# Sequence changes in a minibinder against a cyanobacterial WD40 repeat protein

The target was a WD40 repeat domain-containing protein from Cyanophyceae.

Target sequence: WVNAIALTPDGKTVISGSDDNTIKIWDVETGAQKFTLTGHSYWVNAIALTPDGKTVISGSWDKTIKIWDVVTGAQKFTLTGHSNSVNAIALTPDGKTVISGSWDKTIKIWDVETRKEIATFTGEYSIQCCAVTADAIVAGESSGRLHFLRFQGR

Starting binder sequence: SERFSSQVLGEYGLLFRSRMRPIVFVKREEYVNAFVFEGDETRFYRLSYEDFEKVKRILEAKQ

In silico complex, binder last:
Amino acid sequence: WVNAIALTPDGKTVISGSDDNTIKIWDVETGAQKFTLTGHSYWVNAIALTPDGKTVISGSWDKTIKIWDVVTGAQKFTLTGHSNSVNAIALTPDGKTVISGSWDKTIKIWDVETRKEIATFTGEYSIQCCAVTADAIVAGESSGRLHFLRFQGR
Amino acid sequence: SERFSSQVLGEYGLLFRSRMRPIVFVKREEYVNAFVFEGDETRFYRLSYEDFEKVKRILEAKQ
């Protein structure tokens, strides 16, 4: 089953994340599969795409976040820190900050350049979804509760 | 019957999503390309704009 889908800004590439543990990269003009990105050991549940369309960020039930090159299909980095499945990934409009939500009840904030976790916020229940603007994060718990978090000095 | 939600994907894309089958339409200059994801299968179609509008109306009726 495909759990996550993204389209590059130029409309030329579709990216799908699946419960077969892979991400697939598709050529829109031909419909052909360009790459299968392997490395996650469990379901790929969320993906986000950088503004330039060259980098995919994936969240998995394997508790990790992975960063991939769209053009080459290469895995670049793995972000570890969540203690349960990663359910949601969002990327700030400038492409510099990743927000992740997890069954471990946390929202984690990551710096893309340094690949370091820069903040963690703990809710009462698992985090199922998140969205981000230039200055705010919205995340939803399994209970239906919403968290509104603001970036300082960003 | 199967229910769909929809989401715009940037300037060119439209996603209809059900639990069982996401469908991505990508608008091109003279046609619309479609990816249909079903289980382990992916199917690709090139649609005229006329055919795309017919399919779109069917999917919208299932929202």

All structures, and the effect of every change, were computed rather than measured.

Step 1. Asn33Tyr + Phe44Tyr altered the binder's fourth and fifth strands, where Asn33 hydrogen-bonded to the backbone of target Val28 and Phe44 lay against target Thr30 and Gly31. For binding to the target, the pair was predicted to be very harmful, and the starting sequence remained the working design. No reliable complex emerged. The larger side chains may have crowded this target loop, though either could have been responsible.

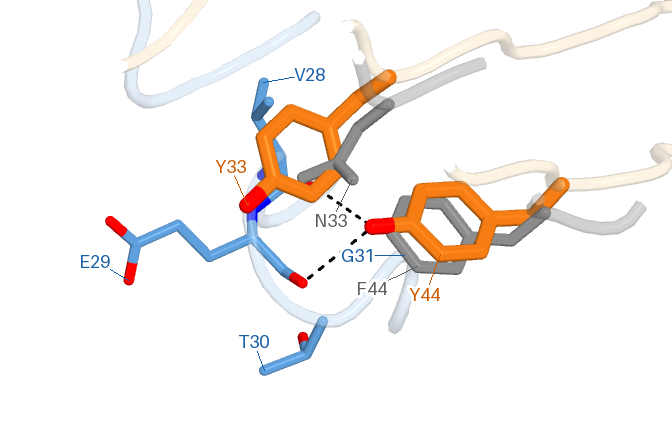
Asn33Tyr + Phe44Tyr beside target residues Val28 to Gly31, with old side chains in gray, new ones in orange and the target in blue. Each close-up shows one of several predicted models, with close polar atoms joined by dashes; a bond that most other predictions lack is treated as absent in the text.

Step 2. Pro22Asn + Phe44His replaced a third-strand proline touching target Val2 and Ile5, and the phenylalanine over target Thr30 and Gly31. When both were introduced, the complex was predicted to be tighter, and this became the working design. Asn22 still touched Ile5 and hydrogen-bonded to the Val2 backbone, while His44 kept the ring's contacts and bonded to the backbone of target Val28 and Gly31. Binder Asn33 and Arg46 lost their backbone bonds. Satisfying exposed target backbone may have helped, but neither change could be credited alone.

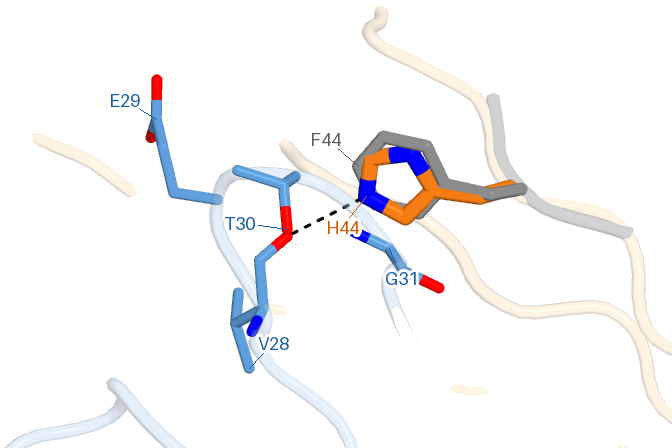
Phe44His beside target Val28, Glu29, Thr30 and Gly31.

Step 3. In Arg17Ile + Phe35Gly + Gly39Ser, second-strand Arg17 had hydrogen-bonded to the backbone of target Val2 and Asn3, fourth-strand Phe35 had rested on target Val14, Trp26, Val28 and Gly31, and loop residue Gly39 had grazed target Trp1. With these changes, engagement was expected to be severely impaired, and they were dropped. The binder found no dependable placement. Isoleucine cannot donate side-chain hydrogen bonds and glycine leaves a hydrophobic patch uncovered, so either loss might have sufficed.

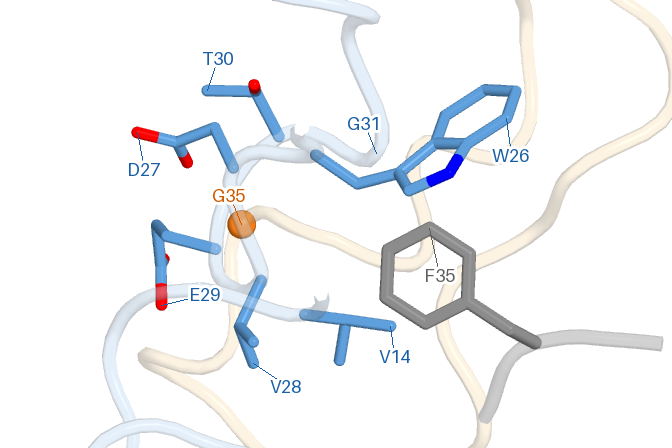
Phe35Gly, overlaid on the earlier pose, with target Val14 and Trp26 to Gly31.

Step 4. Arg17Glu + Arg19Ser removed the binder arginine bonded to the backbone of target Val2 and Asn3, and a loop arginine at the fringe of target Trp1. For predicted binding, the pair was highly damaging and was not kept. The complex could not be modelled with confidence. Glutamate cannot donate hydrogen bonds to backbone carbonyls, which made position 17 the likelier cause.

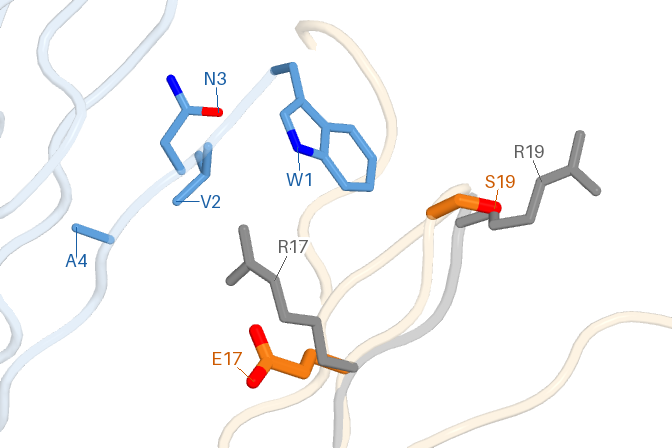
Arg17Glu + Arg19Ser, overlaid on the earlier pose, near target Trp1 to Ala4.

Step 5. Phe35Met + Phe37Val exchanged two rings on the binder's fourth strand. Both touched target Trp26, with Phe35 also covering target Val14, Val28 and Gly31, and Phe37 covering target Val2, Ile5 and Ser16. Once they were replaced, the predicted complex was much weaker, and the working design stood. No clear binding arrangement remained. Both replacements were hydrophobic, suggesting that this surface also needed the size or flat shape of at least one ring.

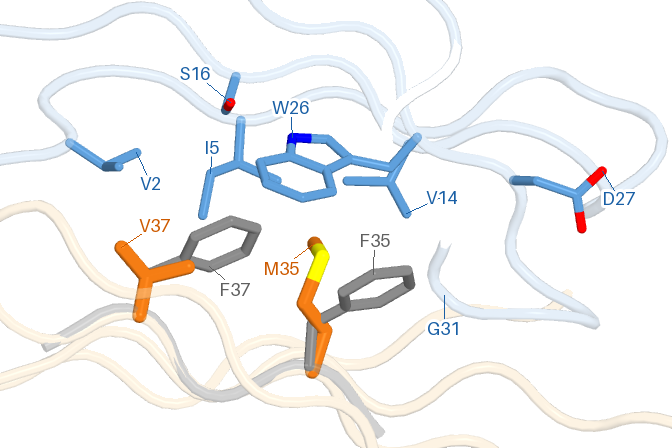
Phe35Met + Phe37Val, overlaid on the earlier pose, with target Val2, Ile5, Val14, Ser16 and Trp26.

Step 6. Arg17Asn + Ser18Phe + Val26Glu changed the arginine bonded to target Val2 and Asn3, a loop serine skirting target Trp1, and a third-strand valine nestled against target Leu7, Gly11 and Val28. If the binder took on all three, its engagement was expected to suffer greatly, so none was retained. Its placement became uncertain. Asparagine was perhaps too short to reach the target backbone, and glutamate would have brought a charge among nonpolar groups.

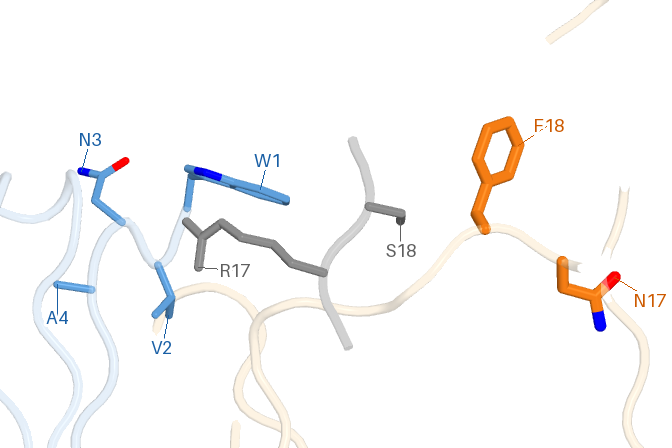
Arg17Asn + Ser18Phe, overlaid on the earlier pose, near target Trp1 to Ala4.

Step 7. Val26Tyr + His44Ser replaced the binder valine against target Leu7, Gly11 and Val28, and the histidine that covered target Thr30 and Gly31 and bonded to the nearby backbone. The predicted effect on binding was strongly harmful, and the pair was discarded. There was no trustworthy model of the complex. Tyrosine may have overfilled the valine's space, while serine offered little surface to the target loop.

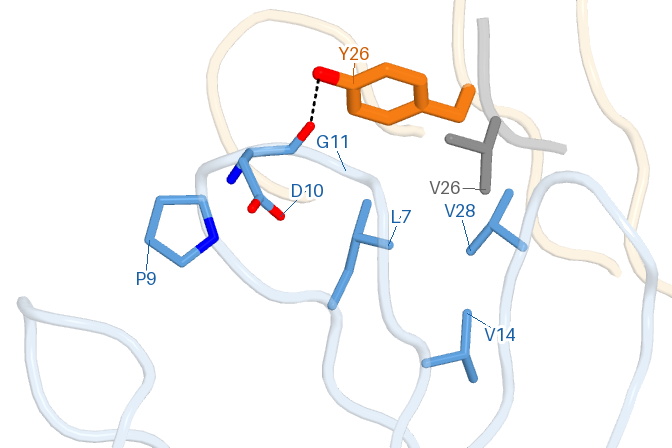
Val26Tyr among target Leu7, Pro9, Asp10, Gly11, Val14 and Val28.

Step 8. Tyr12Asn + Leu15Lys involved a binder loop tyrosine resting on target Asp10 and a second-strand leucine just within reach of target Ile5. With both introduced, the predicted complex was essentially no different, and the working design was unchanged. Asn12 made no lasting contact, whereas Lys15 lay against Ile5, presumably through its aliphatic stem. Binder Arg17 also met target Trp1, and binder Arg46 regained its bond to the backbone of target Glu29. Either both positions were permissive or the gains offset the loss.

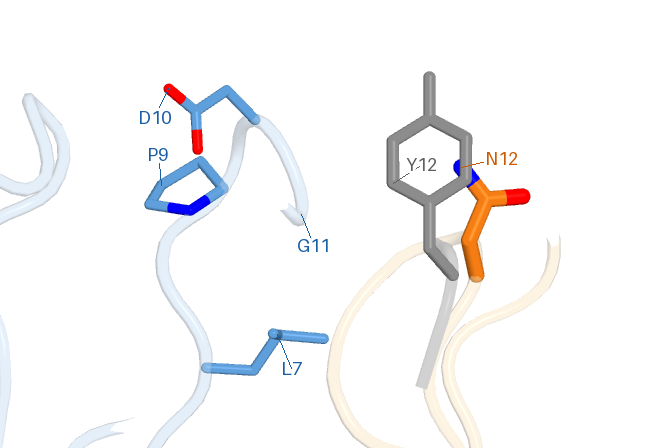
Tyr12Asn near target Leu7, Pro9, Asp10 and Gly11.

Step 9. Arg21Val + Thr42Trp altered a binder loop arginine that brushed target Trp1 and a fifth-strand threonine that sat against target Trp26. Engagement was expected to be badly impaired by the pair, which was set aside. No convincing complex formed. A bulky indole may not have fitted beside the target's own tryptophan, although a contribution from Val21 could not be excluded.

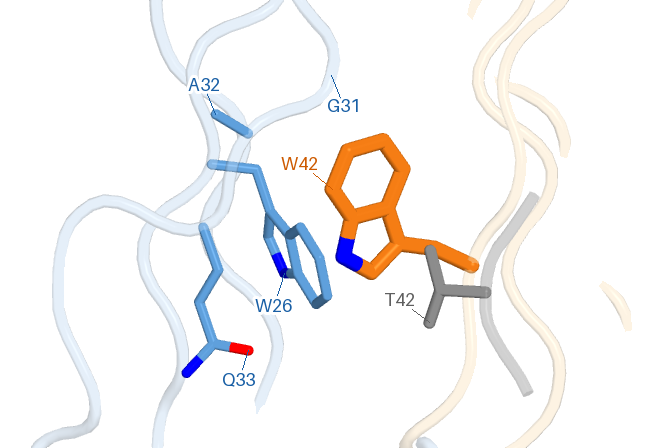
Thr42Trp, overlaid on the earlier pose, near target Trp26, Gly31, Ala32 and Gln33.

Step 10. Val24Leu + Lys54Glu lengthened a third-strand side chain touching target Ile5 and reversed the charge of a helix residue with no persistent target contact. For binding, the pair was predicted to be beneficial, and it entered the working design. Leu24 now lay against target Val14, and Glu54 stayed clear of the target. Contacts from binder Leu9 to target Leu7 and from binder Tyr31 to target Glu29 lapsed. Leucine may have filled the hydrophobic center better, but an indirect effect of Glu54 remained possible.

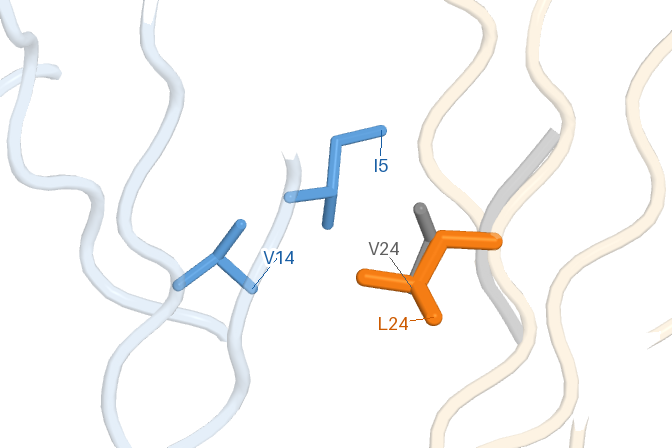
Val24Leu with target Ile5 and Val14.

Step 11. Leu9Lys + Gly13Met changed residues in the binder's first and second strands that only lightly touched target Leu7, and in the case of Leu9 also target Ile5. When they were introduced, the complex was predicted to be far weaker, and they were rejected. The binder had no well-defined position. Such slight contacts did not explain the result, though a charge near a hydrophobic surface or crowding at the former glycine might have contributed.

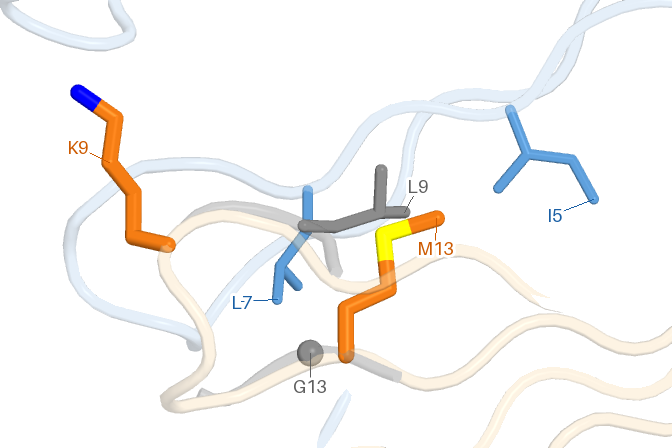
Leu9Lys + Gly13Met near target Ile5 and Leu7.

Step 12. Leu24Ala + Val26Ala shortened two third-strand side chains, the first touching target Val14 and the second target Leu7, Gly11 and Val28. With both alanines, engagement was expected to fall sharply, and the working design was kept. The prediction settled on no reliable complex. Methyl groups probably left too much of this nonpolar surface uncovered.

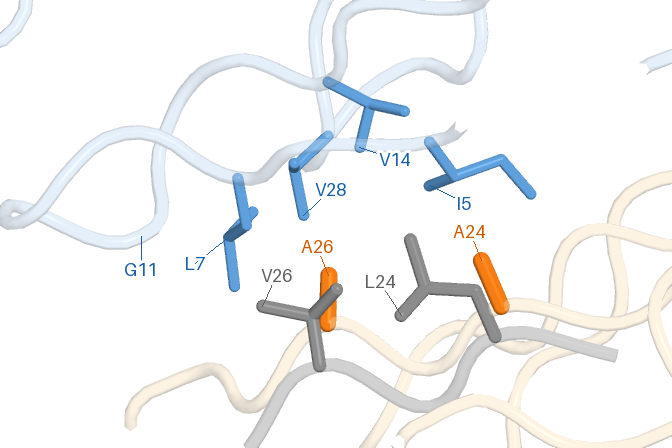
Leu24Ala + Val26Ala, overlaid on the earlier pose, with target Ile5, Leu7, Gly11, Val14 and Val28.

Step 13. Met20Gln + Arg21Lys exchanged two binder loop residues at the edge of target Trp1. For predicted binding, the pair was inconsequential, and it was not carried forward. Both new residues remained marginal to Trp1. The two contacts lost in step 10 returned, and binder Arg46 formed a salt bridge with target Glu29, without evident benefit. The loop probably lay too far out for mild changes to matter.

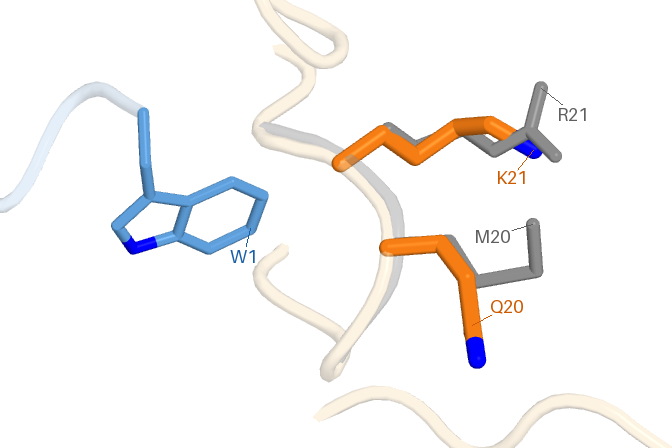
Met20Gln + Arg21Lys near target Trp1.

Step 14. Gly39Met + Thr42Phe enlarged the binder loop glycine near target Trp1 and the threonine against target Trp26. With these introduced, the modelled complex was weaker, and neither was kept. Met39 remained peripheral, while Phe42 touched target Trp26 and Gly31. Binder Arg28 and Arg46 gained polar contacts with the target, but binder His44 lost its bond to the Gly31 backbone. As in step 9, a large ring at position 42 may have crowded the site, although the loss of a flexible glycine could also have mattered.

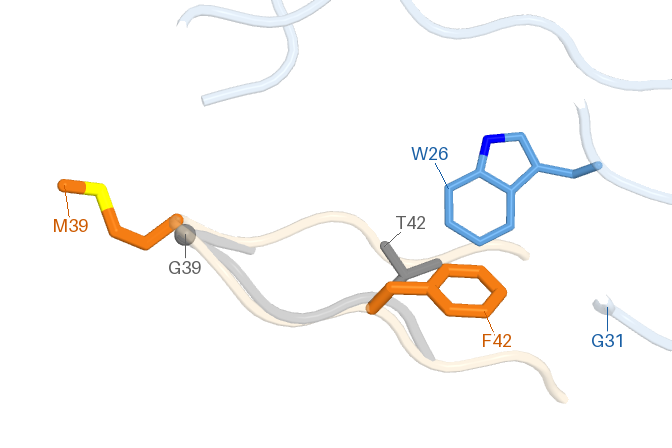
Gly39Met + Thr42Phe, with target Trp26 and Gly31.

Step 15. Arg21Glu + Asn33Lys + Phe37Asp changed binder residues that respectively grazed target Trp1, touched target Val28, and covered target Val2, Ile5 and Trp26. If the binder took on this set, its engagement was expected to be greatly impaired, so the working design stood. Glu21 stayed marginal, Lys33 bonded to the backbone of target Val28 and Glu29, and Asp37 bonded to that of Val2 but left Ile5 and Trp26. Binder His44 lost both backbone bonds. The new hydrogen bonds apparently could not make up for these losses, particularly that of the aromatic ring.

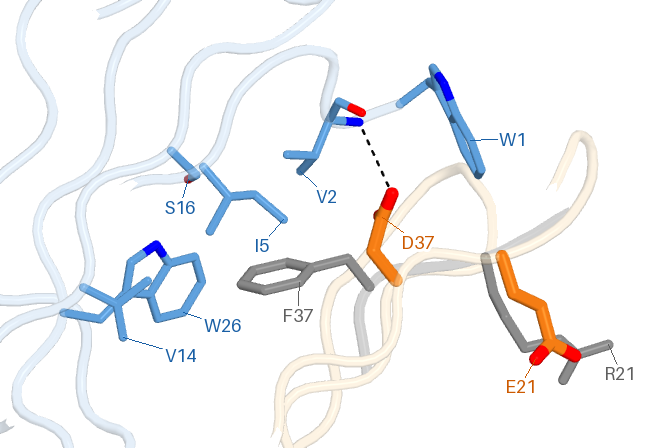
Arg21Glu + Phe37Asp, with target Trp1, Val2, Ile5, Val14, Ser16 and Trp26.

Step 16. Leu24Asp + Phe37Arg replaced the binder leucine on target Val14 and the phenylalanine on target Val2, Ile5 and Trp26. The pair was predicted to be very harmful to binding and was abandoned. No credible complex was obtained. Burying charged groups against these nonpolar residues would probably have been costly at either position.

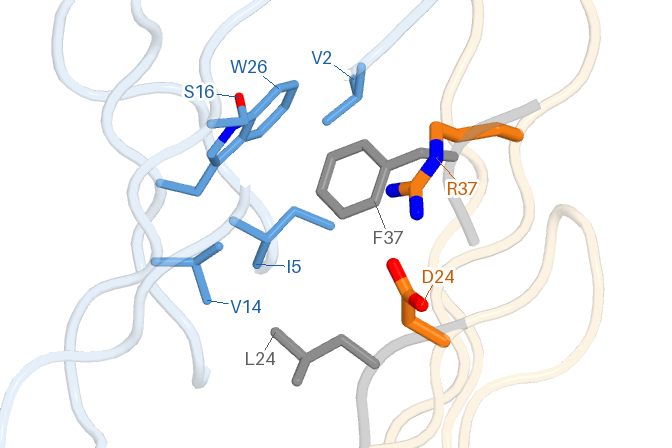
Leu24Asp + Phe37Arg, overlaid on the earlier pose, with target Val2, Ile5, Val14, Ser16 and Trp26.

Step 17. Val8Glu + Lys27Arg + His44Phe changed two binder strand residues without lasting target contacts, and restored phenylalanine where histidine had touched target Thr30 and Gly31 and bonded to the backbone of target Val28 and Gly31. When all three were introduced, the predicted complex was tighter, and they were adopted. Glu8 and Arg27 stayed off the target, and Phe44 covered Thr30 and Gly31. Binder Asn33 recovered its bond to the Val28 backbone, and binder Leu9 and Tyr31 again met target Leu7 and Glu29. The histidine's hydrogen bonds thus seemed dispensable, though the gain could not be assigned to one change.

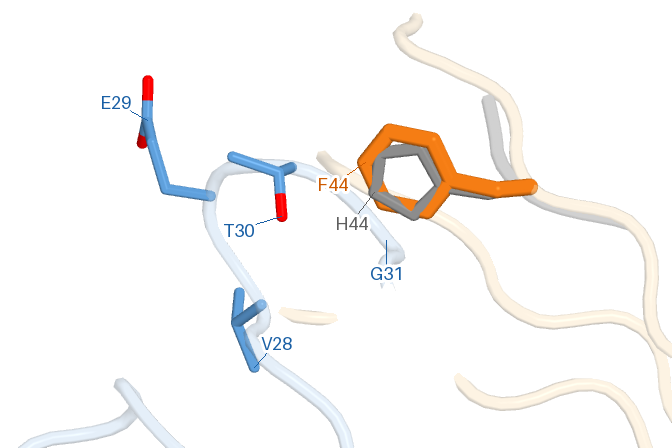
His44Phe beside target Val28, Glu29, Thr30 and Gly31.

The design from step 17 was the best overall, and was predicted to bind far better than the start. It carried Val8Glu + Pro22Asn + Val24Leu + Lys27Arg + Lys54Glu.

Final binder sequence: SERFSSQELGEYGLLFRSRMRNILFVRREEYVNAFVFEGDETRFYRLSYEDFEEVKRILEAKQ

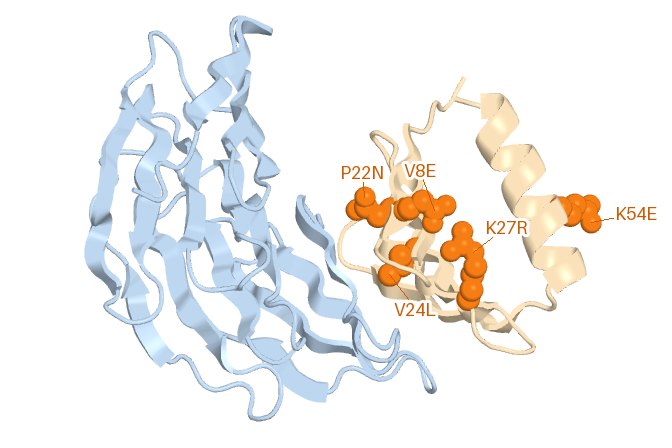
The final complex, with the target in pale blue, the binder in pale orange and side chains that differ from the start as orange spheres.

The predictions favored a binder sheet covering the hydrophobic surface formed by target Val2, Ile5, Leu7, Val14, Trp26 and Val28. Phenylalanines at binder positions 35 and 37, leucine at 24 and valine at 26 carried this center, with Leu9 alongside, a small threonine at 42, and phenylalanine or histidine at 44 over target Thr30 and Gly31. Around the rim, they favored hydrogen-bond donors directed at the target backbone, namely binder Arg17 and Asn22 near target Val2 and binder Asn33 at target Val28. Binder Tyr31 and Arg46 paired with target Glu29, and binder positions 12, 15, 20 and 21 allowed some variation.

The predictions disfavored charged or smaller side chains in the hydrophobic center, large rings at binder positions 26 and 42, and replacement of binder Arg17, although each was tested only alongside other changes. Added polar contacts at the rim did not rescue predicted binding when nonpolar coverage of the center was lost.